The target is the CRISPR-associated endoribonuclease Cas2 from Lawsonella.

Target sequence: MSEQKVWSLVMFDVPTKTKTQVRAYTQLHKELLYLGFTHLQHSVYARYVPFVEPIAGIYKCIKAMCPPGGDIRMILISDSQWGKQVRIFNEEEEKPEDPPEQLEIF

Starting nanobody binder, numbered sequentially rather than by an antibody scheme: QVQLVESGGGLVQAGGSLRLSCAASGSIFRINDMGWYRQAPGKERELVAAIELRLGLTYYADSVKGRFTISRDNAKNTVYLQMNSLKPEDTAVYYCAATYTGESYLYWGQGTQVTVSS

In silico complex, binder last:
Amino acid sequence: MSEQKVWSLVMFDVPTKTKTQVRAYTQLHKELLYLGFTHLQHSVYARYVPFVEPIAGIYKCIKAMCPPGGDIRMILISDSQWGKQVRIFNEEEEKPEDPPEQLEIF
Amino acid sequence: QVQLVESGGGLVQAGGSLRLSCAASGSIFRINDMGWYRQAPGKERELVAAIELRLGLTYYADSVKGRFTISRDNAKNTVYLQMNSLKPEDTAVYYCAATYTGESYLYWGQGTQVTVSS
Repeated sequence: MSEQKVWSLVMFDVPTKTKTQVRAYTQLHKELLYLGFTHLQHSVYARYVPFVEPIAGIYKCIKAMCPPGGDIRMILISDSQWGKQVRIFNEEEEKPEDPPEQLEIF
Repeated sequence: QVQLVESGGGLVQAGGSLRLSCAASGSIFRINDMGWYRQAPGKERELVAAIELRLGLTYYADSVKGRFTISRDNAKNTVYLQMNSLKPEDTAVYYCAATYTGESYLYWGQGTQVTVSS
């Protein structure tokens, strides 16, 4: 068996009209960060996964946090395809996000 | 940045056991996964066992399932590889590795030699 290098992409759309709904949104955001996801943009998160076996457990955890009226999508993208993404920031093309160590080196 | 220090390697007879340790220091709160890779002379480095640290989920290569167990001690920031029923083909340098949140590459320790004699 060989390792499978993938990115787990999670996107959600959840209600935010009531204080209870806003708290649920906030908790989902916090739990995604706790599970090792990086917040890319509005309700879009990604996490590198060097082996695929834990994905089901991670997704079970996220599924349990889906509030009423919520819509969560979770998809695996190969590391190769992730590296081919086109990112446009401030009307210019940019490379994919740098590894956190480069952005977070103290 | 994280520093990984392996220990516990050595020479052992076939059928014997060893326990490897990998102590992590530095920016350890951002580690998502830790694992053990091995590299025998003339071969590519291969993933042997890994643990996803957020939920404690594990992976084992088919060649070591049932014989090796990965575990962690969060109080010591240490991951262990218990290797039982060792075979000569397990002889290799074993490397500890870790991934950070948002990264697709691994940080590596220095390696520890495991030699299994028949």

All structures and changes in binding described here are computed predictions, with no measurement to confirm them.

Q: What happens when the starting binder receives L57→I in CDR2 and Y107→V in CDR3?

A: The variant is predicted to bind much more tightly and becomes the parent, the design on which further substitutions are made. Leucine 57 lies against target P54 and G57, whereas isoleucine meets target E53 and P54. The binder shifts, and its R54 gains a hydrogen bond to the backbone of target Y34. Isoleucine branches closer to the backbone and may seat the loop better. Position 107 has no stable contact before or after, but an indirect contribution remains possible.

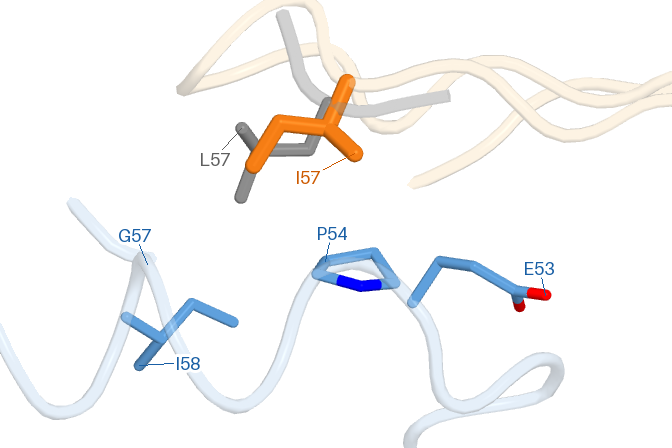
Binder L57→I beside target E53, P54, G57 and I58, with the old side chain gray, the new one orange and target residues blue. In every panel, a dashed line is a polar contact in that particular model; the description keeps to bonds found in a majority of the models.

Q: How does the binder respond to R30→S in CDR1, L55→V in CDR2 and S104→T in CDR3?

A: It is predicted to bind much more weakly, so the parent stays. The variant cannot be placed reliably on the target. In the parent, R30 has no lasting contact and S104 only grazes target Y48, but L55 rests against target L35, G57 and I58. Valine may be too short for that hydrophobic patch.

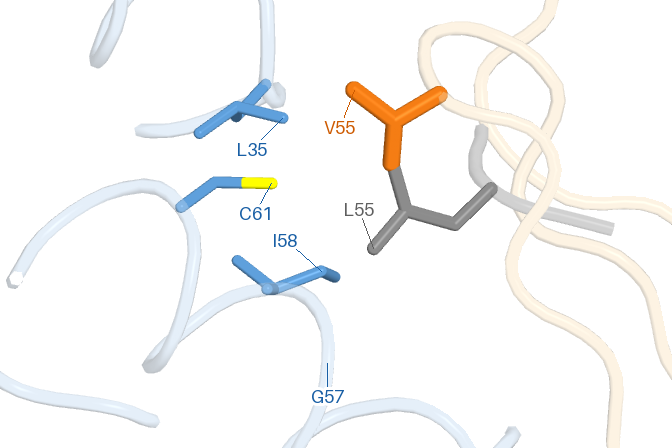
Binder L55→V with target L35, G57, I58 and C61.

Q: What is the effect of Y59→I in CDR2, with T99→I and E103→S in CDR3?

A: This variant is predicted to bind more tightly, and all three substitutions carry forward. Although the pose shifts, binder position 59 still touches target F51 and E53, and position 99 still touches target Y48 and P50. Isoleucine plausibly suits those two rings better than polar threonine does. Position 103 stays marginal: glutamate brushes target W7, and serine also brushes target Y48, P99 and P100. No single substitution can be credited.

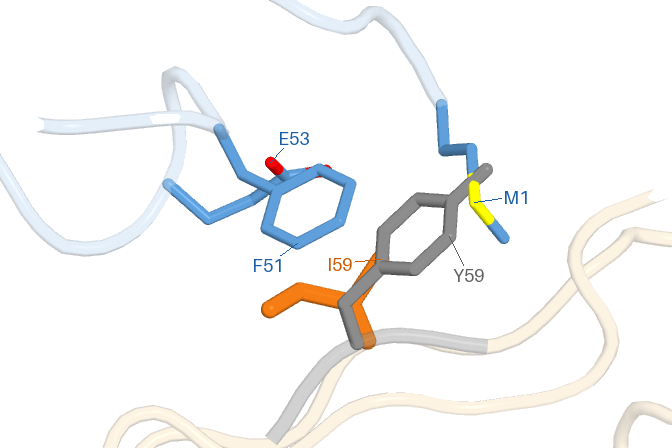
Binder Y59→I with target M1, F51 and E53.

Q: What follows from I28→T in CDR1 and R54→S in CDR2?

A: Predicted binding is about the same, and the parent is kept. Position 28 makes no stable contact in either form. Arginine 54 touches target L35 and G36, while serine touches target Y34 and L35 and hydrogen bonds through its backbone to that tyrosine. Binder R30 also gains hydrogen bonds to the backbone of target L33 and Y34. These rearrangements may roughly cancel.

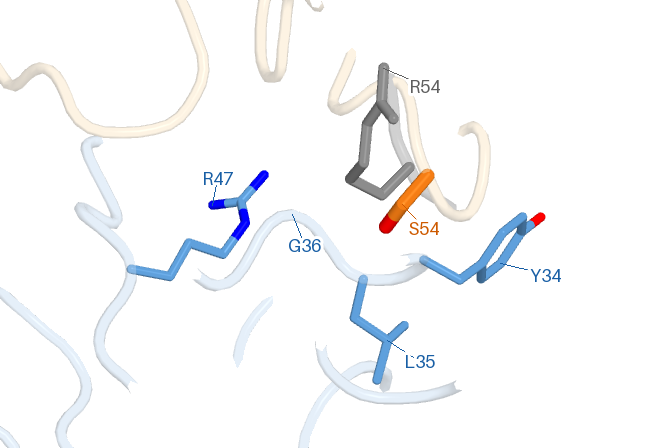
Binder R54→S with target Y34, L35, G36 and R47.

Q: How do the CDR2 substitutions L55→F and I57→V fare?

A: The pair is predicted to bind much more weakly and is dropped. Phenylalanine keeps leucine's contacts with target L35, G57 and I58 and adds C61, while valine keeps target E53 and P54. The binder shifts, and its framework L47 loses target F51. The contacts alone hardly explain so large a loss, though the rigid ring may fit only by displacing the binder.

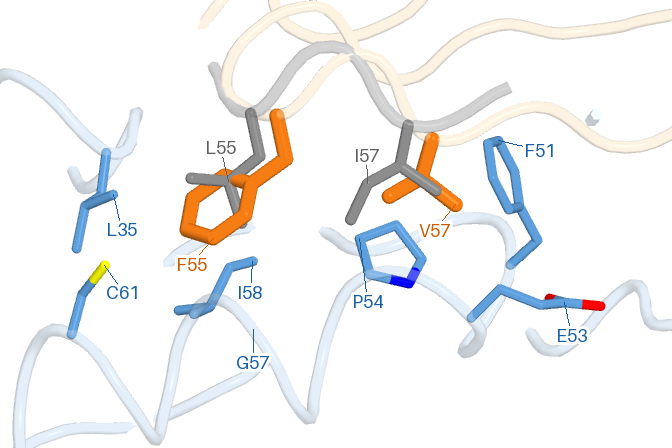
Binder L55→F and I57→V with target L35, F51, E53, P54, G57, I58 and C61.

Q: What if CDR2 takes A50→V, E52→R and I57→T?

A: Binding is predicted to be much weaker, and the parent stands. No dependable bound structure emerges. In the parent, E52 forms a salt bridge with target R47, so arginine would put two positive charges together, a likely cause. Valine 50 could also crowd target F51, and threonine 57 offers less nonpolar surface to target P54.

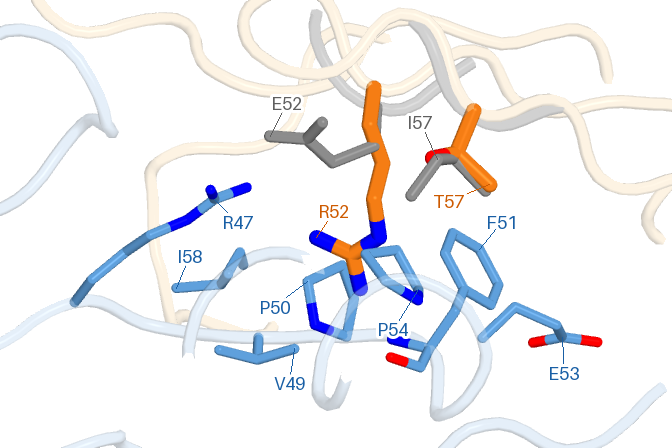
Binder E52→R and I57→T, laid onto the parent's pose, near target R47, F51, E53 and P54.

Q: What comes of combining R30→V and R54→F?

A: The variant is predicted to bind much more weakly and is set aside. Its placement is uncertain. The parent's R30 has no stable contact, and its R54 lies against target L35 and G36. Since serine is tolerated at 54, losing that arginine seems an insufficient explanation. The aromatic ring may fit poorly, or valine may disturb CDR1.

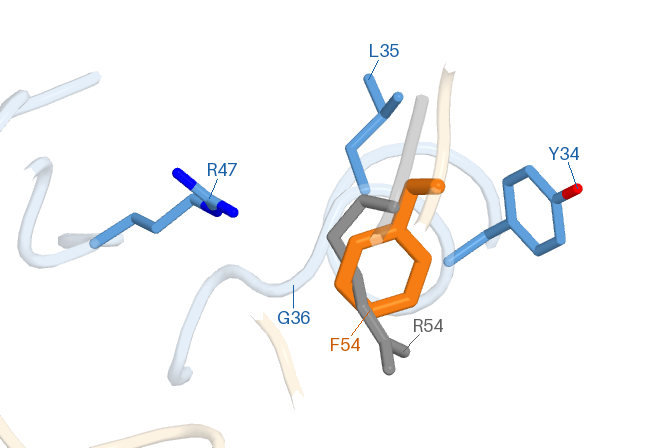
Binder R54→F with target Y34, L35, G36 and R47.

Q: How does I28→T fare alongside L106→W in CDR3?

A: Together they are predicted to bind more tightly, giving a new parent. Leucine 106 has no stable contact, but tryptophan reaches target E3, P50 and F51 and hydrogen bonds to the glutamate. Its broad ring and NH donor probably drive the gain, since position 28 still makes no lasting contact. Binder Y37 also gains a hydrogen bond to target E3, and binder R30 bonds to the backbone of target L33 and Y34.

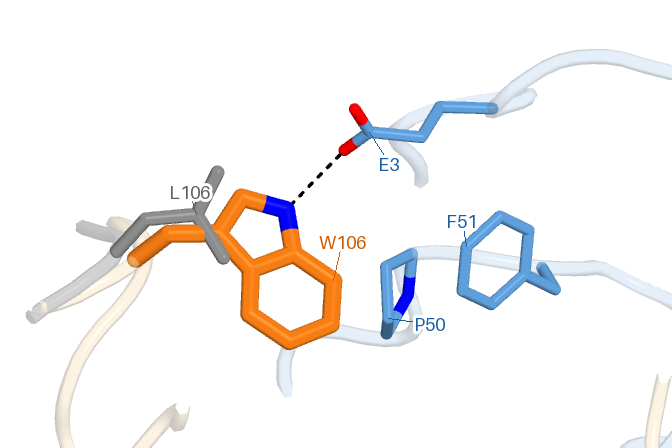
Binder L106→W with target E3, P50 and F51.

Q: What do L55→Y, I57→L and I99→V do?

A: They are predicted to weaken binding greatly and are not kept. The variant has no trustworthy pose. The parent's L55 sits among target L35, G57, I58 and C61, where tyrosine may be too bulky and polar. Leucine 57 reverses an earlier substitution beside target P54, and valine 99 offers less surface to target Y48 and P50.

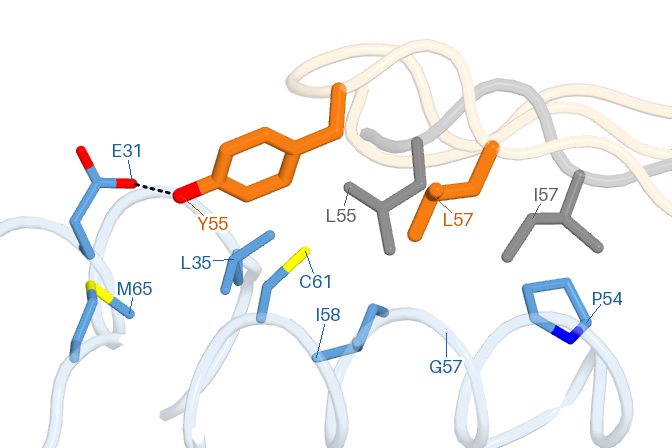
Binder L55→Y and I57→L near target L35, P54, G57, I58 and C61.

Q: What is the result of R54→I, L55→S and I57→S?

A: The variant is predicted to bind much more weakly, leaving the parent in place. Its contacts cannot be assigned with confidence. The two serines remove hydrophobic side chains that cover target L35, P54, I58 and C61, which probably costs CDR2 much of its hold. Isoleucine 54 might also disturb the backbone hydrogen bond from that position to target Y34.

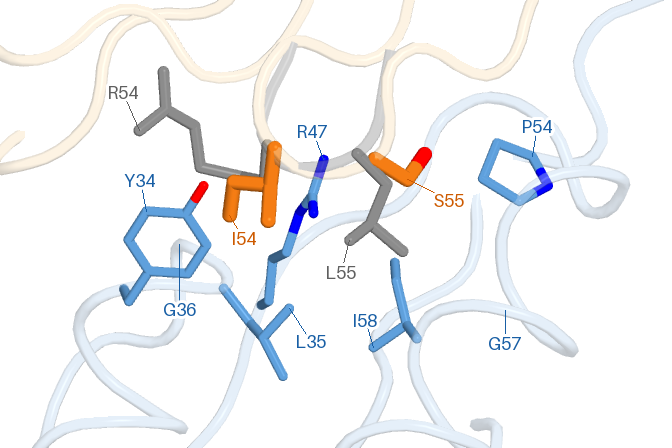
Binder R54→I and L55→S, laid onto the parent's pose, near target Y34, L35, G36, G57 and I58.

Q: What happens with I99→L, T101→P and S104→D, all in CDR3?

A: This variant is predicted to bind more weakly and is discarded. Leucine 99 retains target Y48 and P50. Proline 101 gives up threonine's contact with target G36 and only skims target P100. Serine 104 lies against target W7 and Y48, whereas aspartate meets target Y48 and D79, where the like charges probably repel. Binder Y37 also loses its hydrogen bond to target E3.

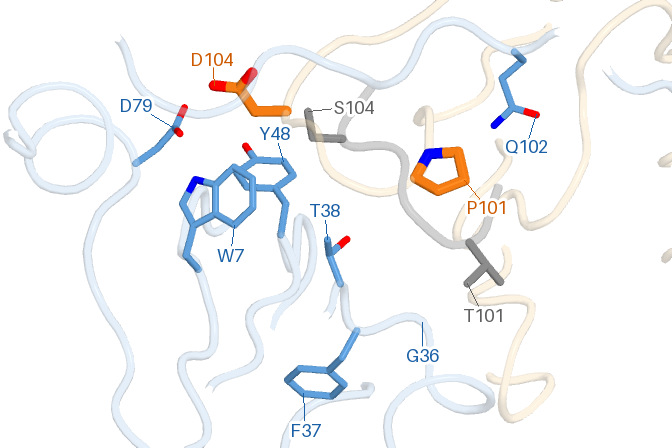
Binder S104→D and T101→P near target W7, G36, Y48 and D79.

Q: How does M34→V in CDR1 work with Y100→R and S103→E in CDR3?

A: The combination is predicted to bind more tightly and becomes the parent. The substituted residues' contacts do not explain why: positions 34 and 100 have no stable partner before or after, and 103 merely grazes target Y48. Elsewhere, binder F29 gains contact with target I105, and binder R30 hydrogen bonds to target Q102. The benefit may be indirect, with CDR1 settling against the target's C-terminal tail.

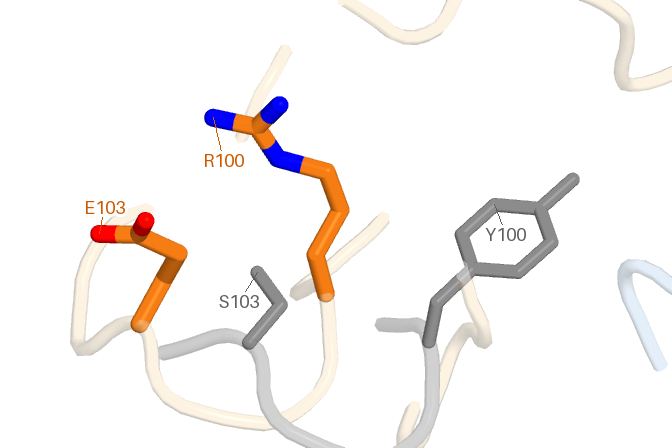
Binder S103→E and Y100→R, with no target residue near enough to be drawn.

Q: What is the effect of T28→K and E52→I?

A: Much weaker binding is predicted, and neither is retained. No reliable pose is found. The parent's T28 touches target Q102, and its E52 touches target P54 and pairs with target R47. Isoleucine cannot form that salt bridge. Together with the E52→R variant, this suggests that the negative charge matters, although lysine 28 may contribute.

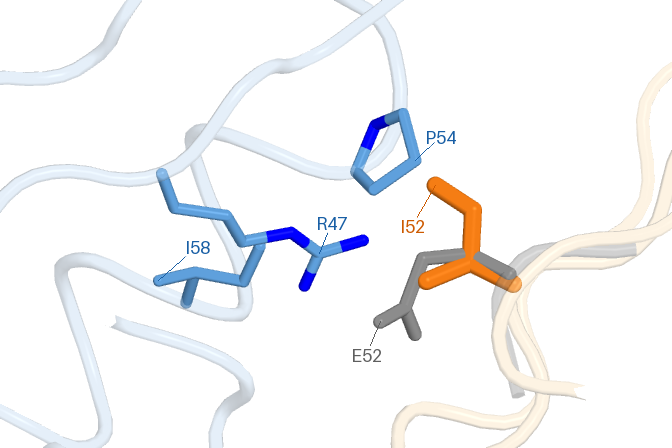
Binder E52→I, laid onto the parent's pose, with target R47, P54 and I58.

Q: What if the binder carries L53→R in CDR2 and I99→F?

A: It is predicted to bind much more weakly, so the parent remains. The bound arrangement is unresolved. In the parent, L53 rests against target F106, and I99 against target Y48 and P50. Arginine would bring charge to a hydrophobic contact, and phenylalanine may overfill the space at 99. Either could account for the loss.

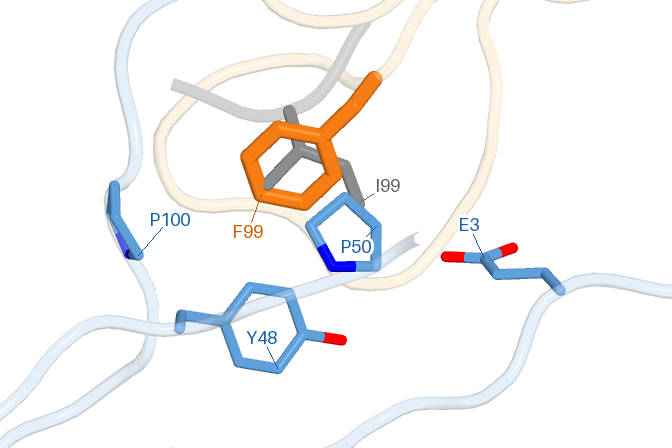
Binder I99→F with target E3, Y48, P50 and P100.

Q: How do R30→H, I31→T and D33→E in CDR1 affect binding?

A: The variant is predicted to bind much more weakly and is dropped. Histidine 30 loses arginine's hydrogen bond to target Q102. Threonine 31 loses isoleucine's contacts with target I105 and F106, including a backbone-to-backbone hydrogen bond with the former. Glutamate 33 preserves the salt bridge to target R47, but the pose shifts and binder F29 and L53 also leave the tail. Releasing that tail is a plausible cause.

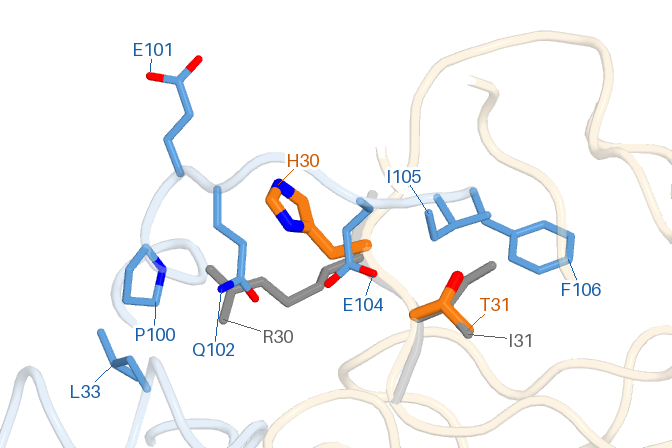
Binder R30→H and I31→T near target L33, Q102, I105 and F106.

Q: What follows from G26→K in CDR1 and I99→M?

A: This pair is predicted to bind more weakly, and the parent is unchanged. Glycine 26 brushes target I105, while lysine has no stable contact. Methionine 99 keeps target Y48 and P50. Binder F29, R30 and Y37 lose interactions with target I105, Q102 and E3, respectively. Glycine may permit a useful CDR1 shape, or flexible methionine may support the interface less firmly.

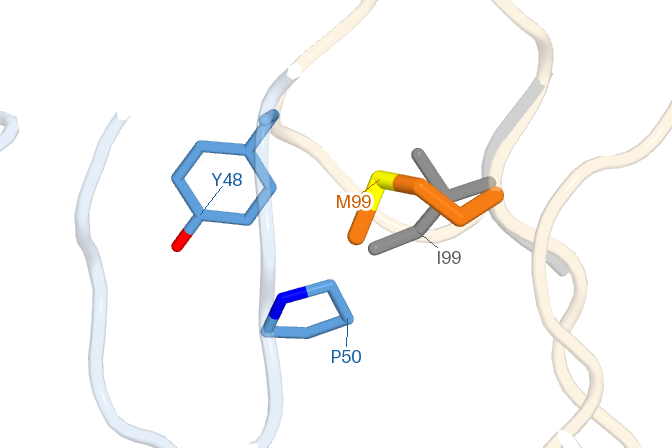
Binder I99→M with target Y48 and P50.

Q: What do D33→T and I59→Y do together?

A: They are predicted to make the nanobody bind much more weakly and are not adopted. Threonine 33 keeps target P50 and adds F51, but forfeits aspartate's salt bridge to target R47. Tyrosine 59 keeps target F51 and E53 while trading M1 and P54 for S2. The lost bridge is a likely cause, though the return to tyrosine may add to it.

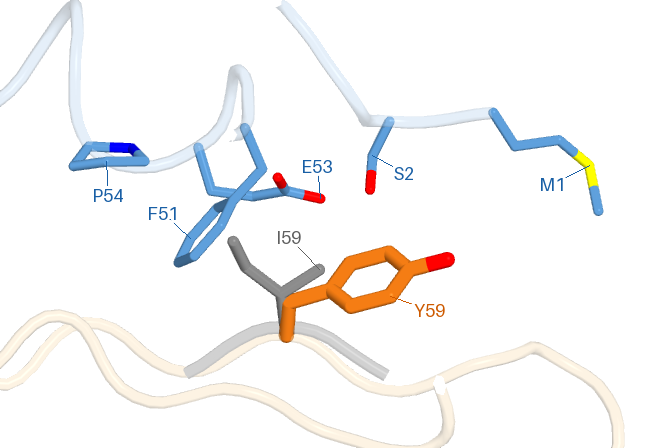
Binder I59→Y with target M1, S2, F51, E53 and P54.

Q: What happens with N32→I, A50→G and T101→S, one in each CDR?

A: The variant is predicted to bind much more weakly, and the parent is kept. Isoleucine 32 still touches target R47 but lacks asparagine's hydrogen bond to the backbone of target G36. Glycine 50 scarcely reaches target F51, against which alanine rests, while serine 101 keeps target G36. Binder F29 and R30 also lose the tail. The missing hydrogen bond and methyl group may both matter.

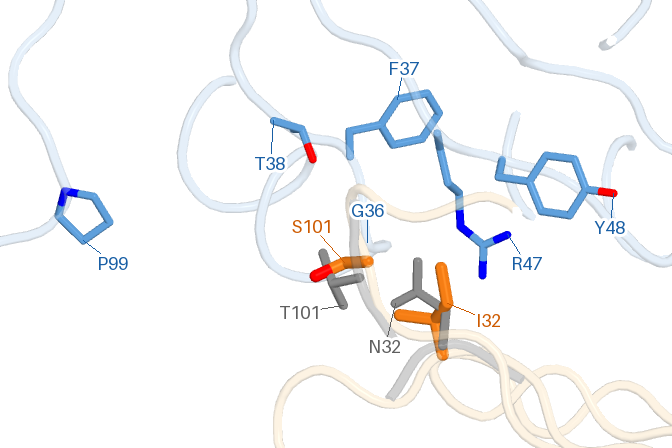
Binder N32→I and T101→S near target G36, F37, T38, R47 and Y48.

The best design overall carries I28→T, M34→V, L57→I, Y59→I, T99→I, Y100→R, L106→W and Y107→V, with position 103 back at glutamate. It is predicted to bind much more tightly than the starting nanobody, and its interface is modelled with confidence.

Final sequence: QVQLVESGGGLVQAGGSLRLSCAASGSTFRINDVGWYRQAPGKERELVAAIELRLGITIYADSVKGRFTISRDNAKNTVYLQMNSLKPEDTAVYYCAAIRTGESYWVWGQGTQVTVSS

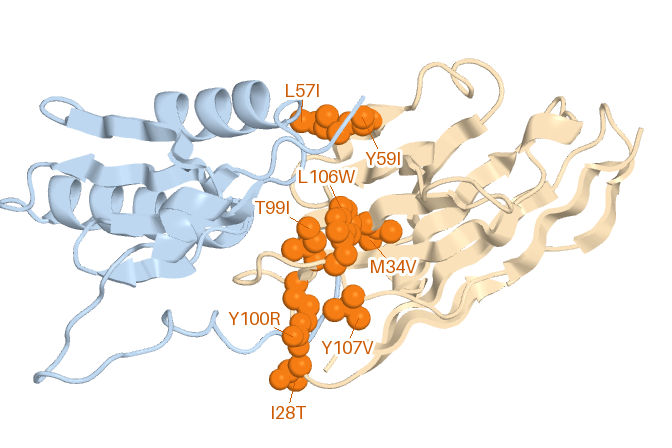
The whole final complex, with the target pale blue, the binder pale orange and side chains that differ from the start as orange spheres.

The predictions favor a binder that flanks target R47 with two acidic side chains, D33 and E52, and uses N32 to hydrogen bond to the backbone of target G36. Around this polar center they favor closely sized hydrophobic residues: L55 against target L35, I58 and C61, I57 against target P54, A50 and I59 against target F51, and I99 against target Y48 and P50. Binder W106 adds a large ring over target P50 and F51 and a hydrogen bond to target E3. Binder F29, I31 and L53 give the target's I105 and F106 a nonpolar surface, while binder R30 bonds to target Q102.

Because the substitutions come in groups, preferences at single positions remain inferences. With that caution, the predictions argue against removing either acidic partner of target R47, shrinking binder L55, placing aromatic rings at binder positions 54, 55 or 99, putting a negative charge beside target D79, or disturbing CDR1's hold on the target's tail.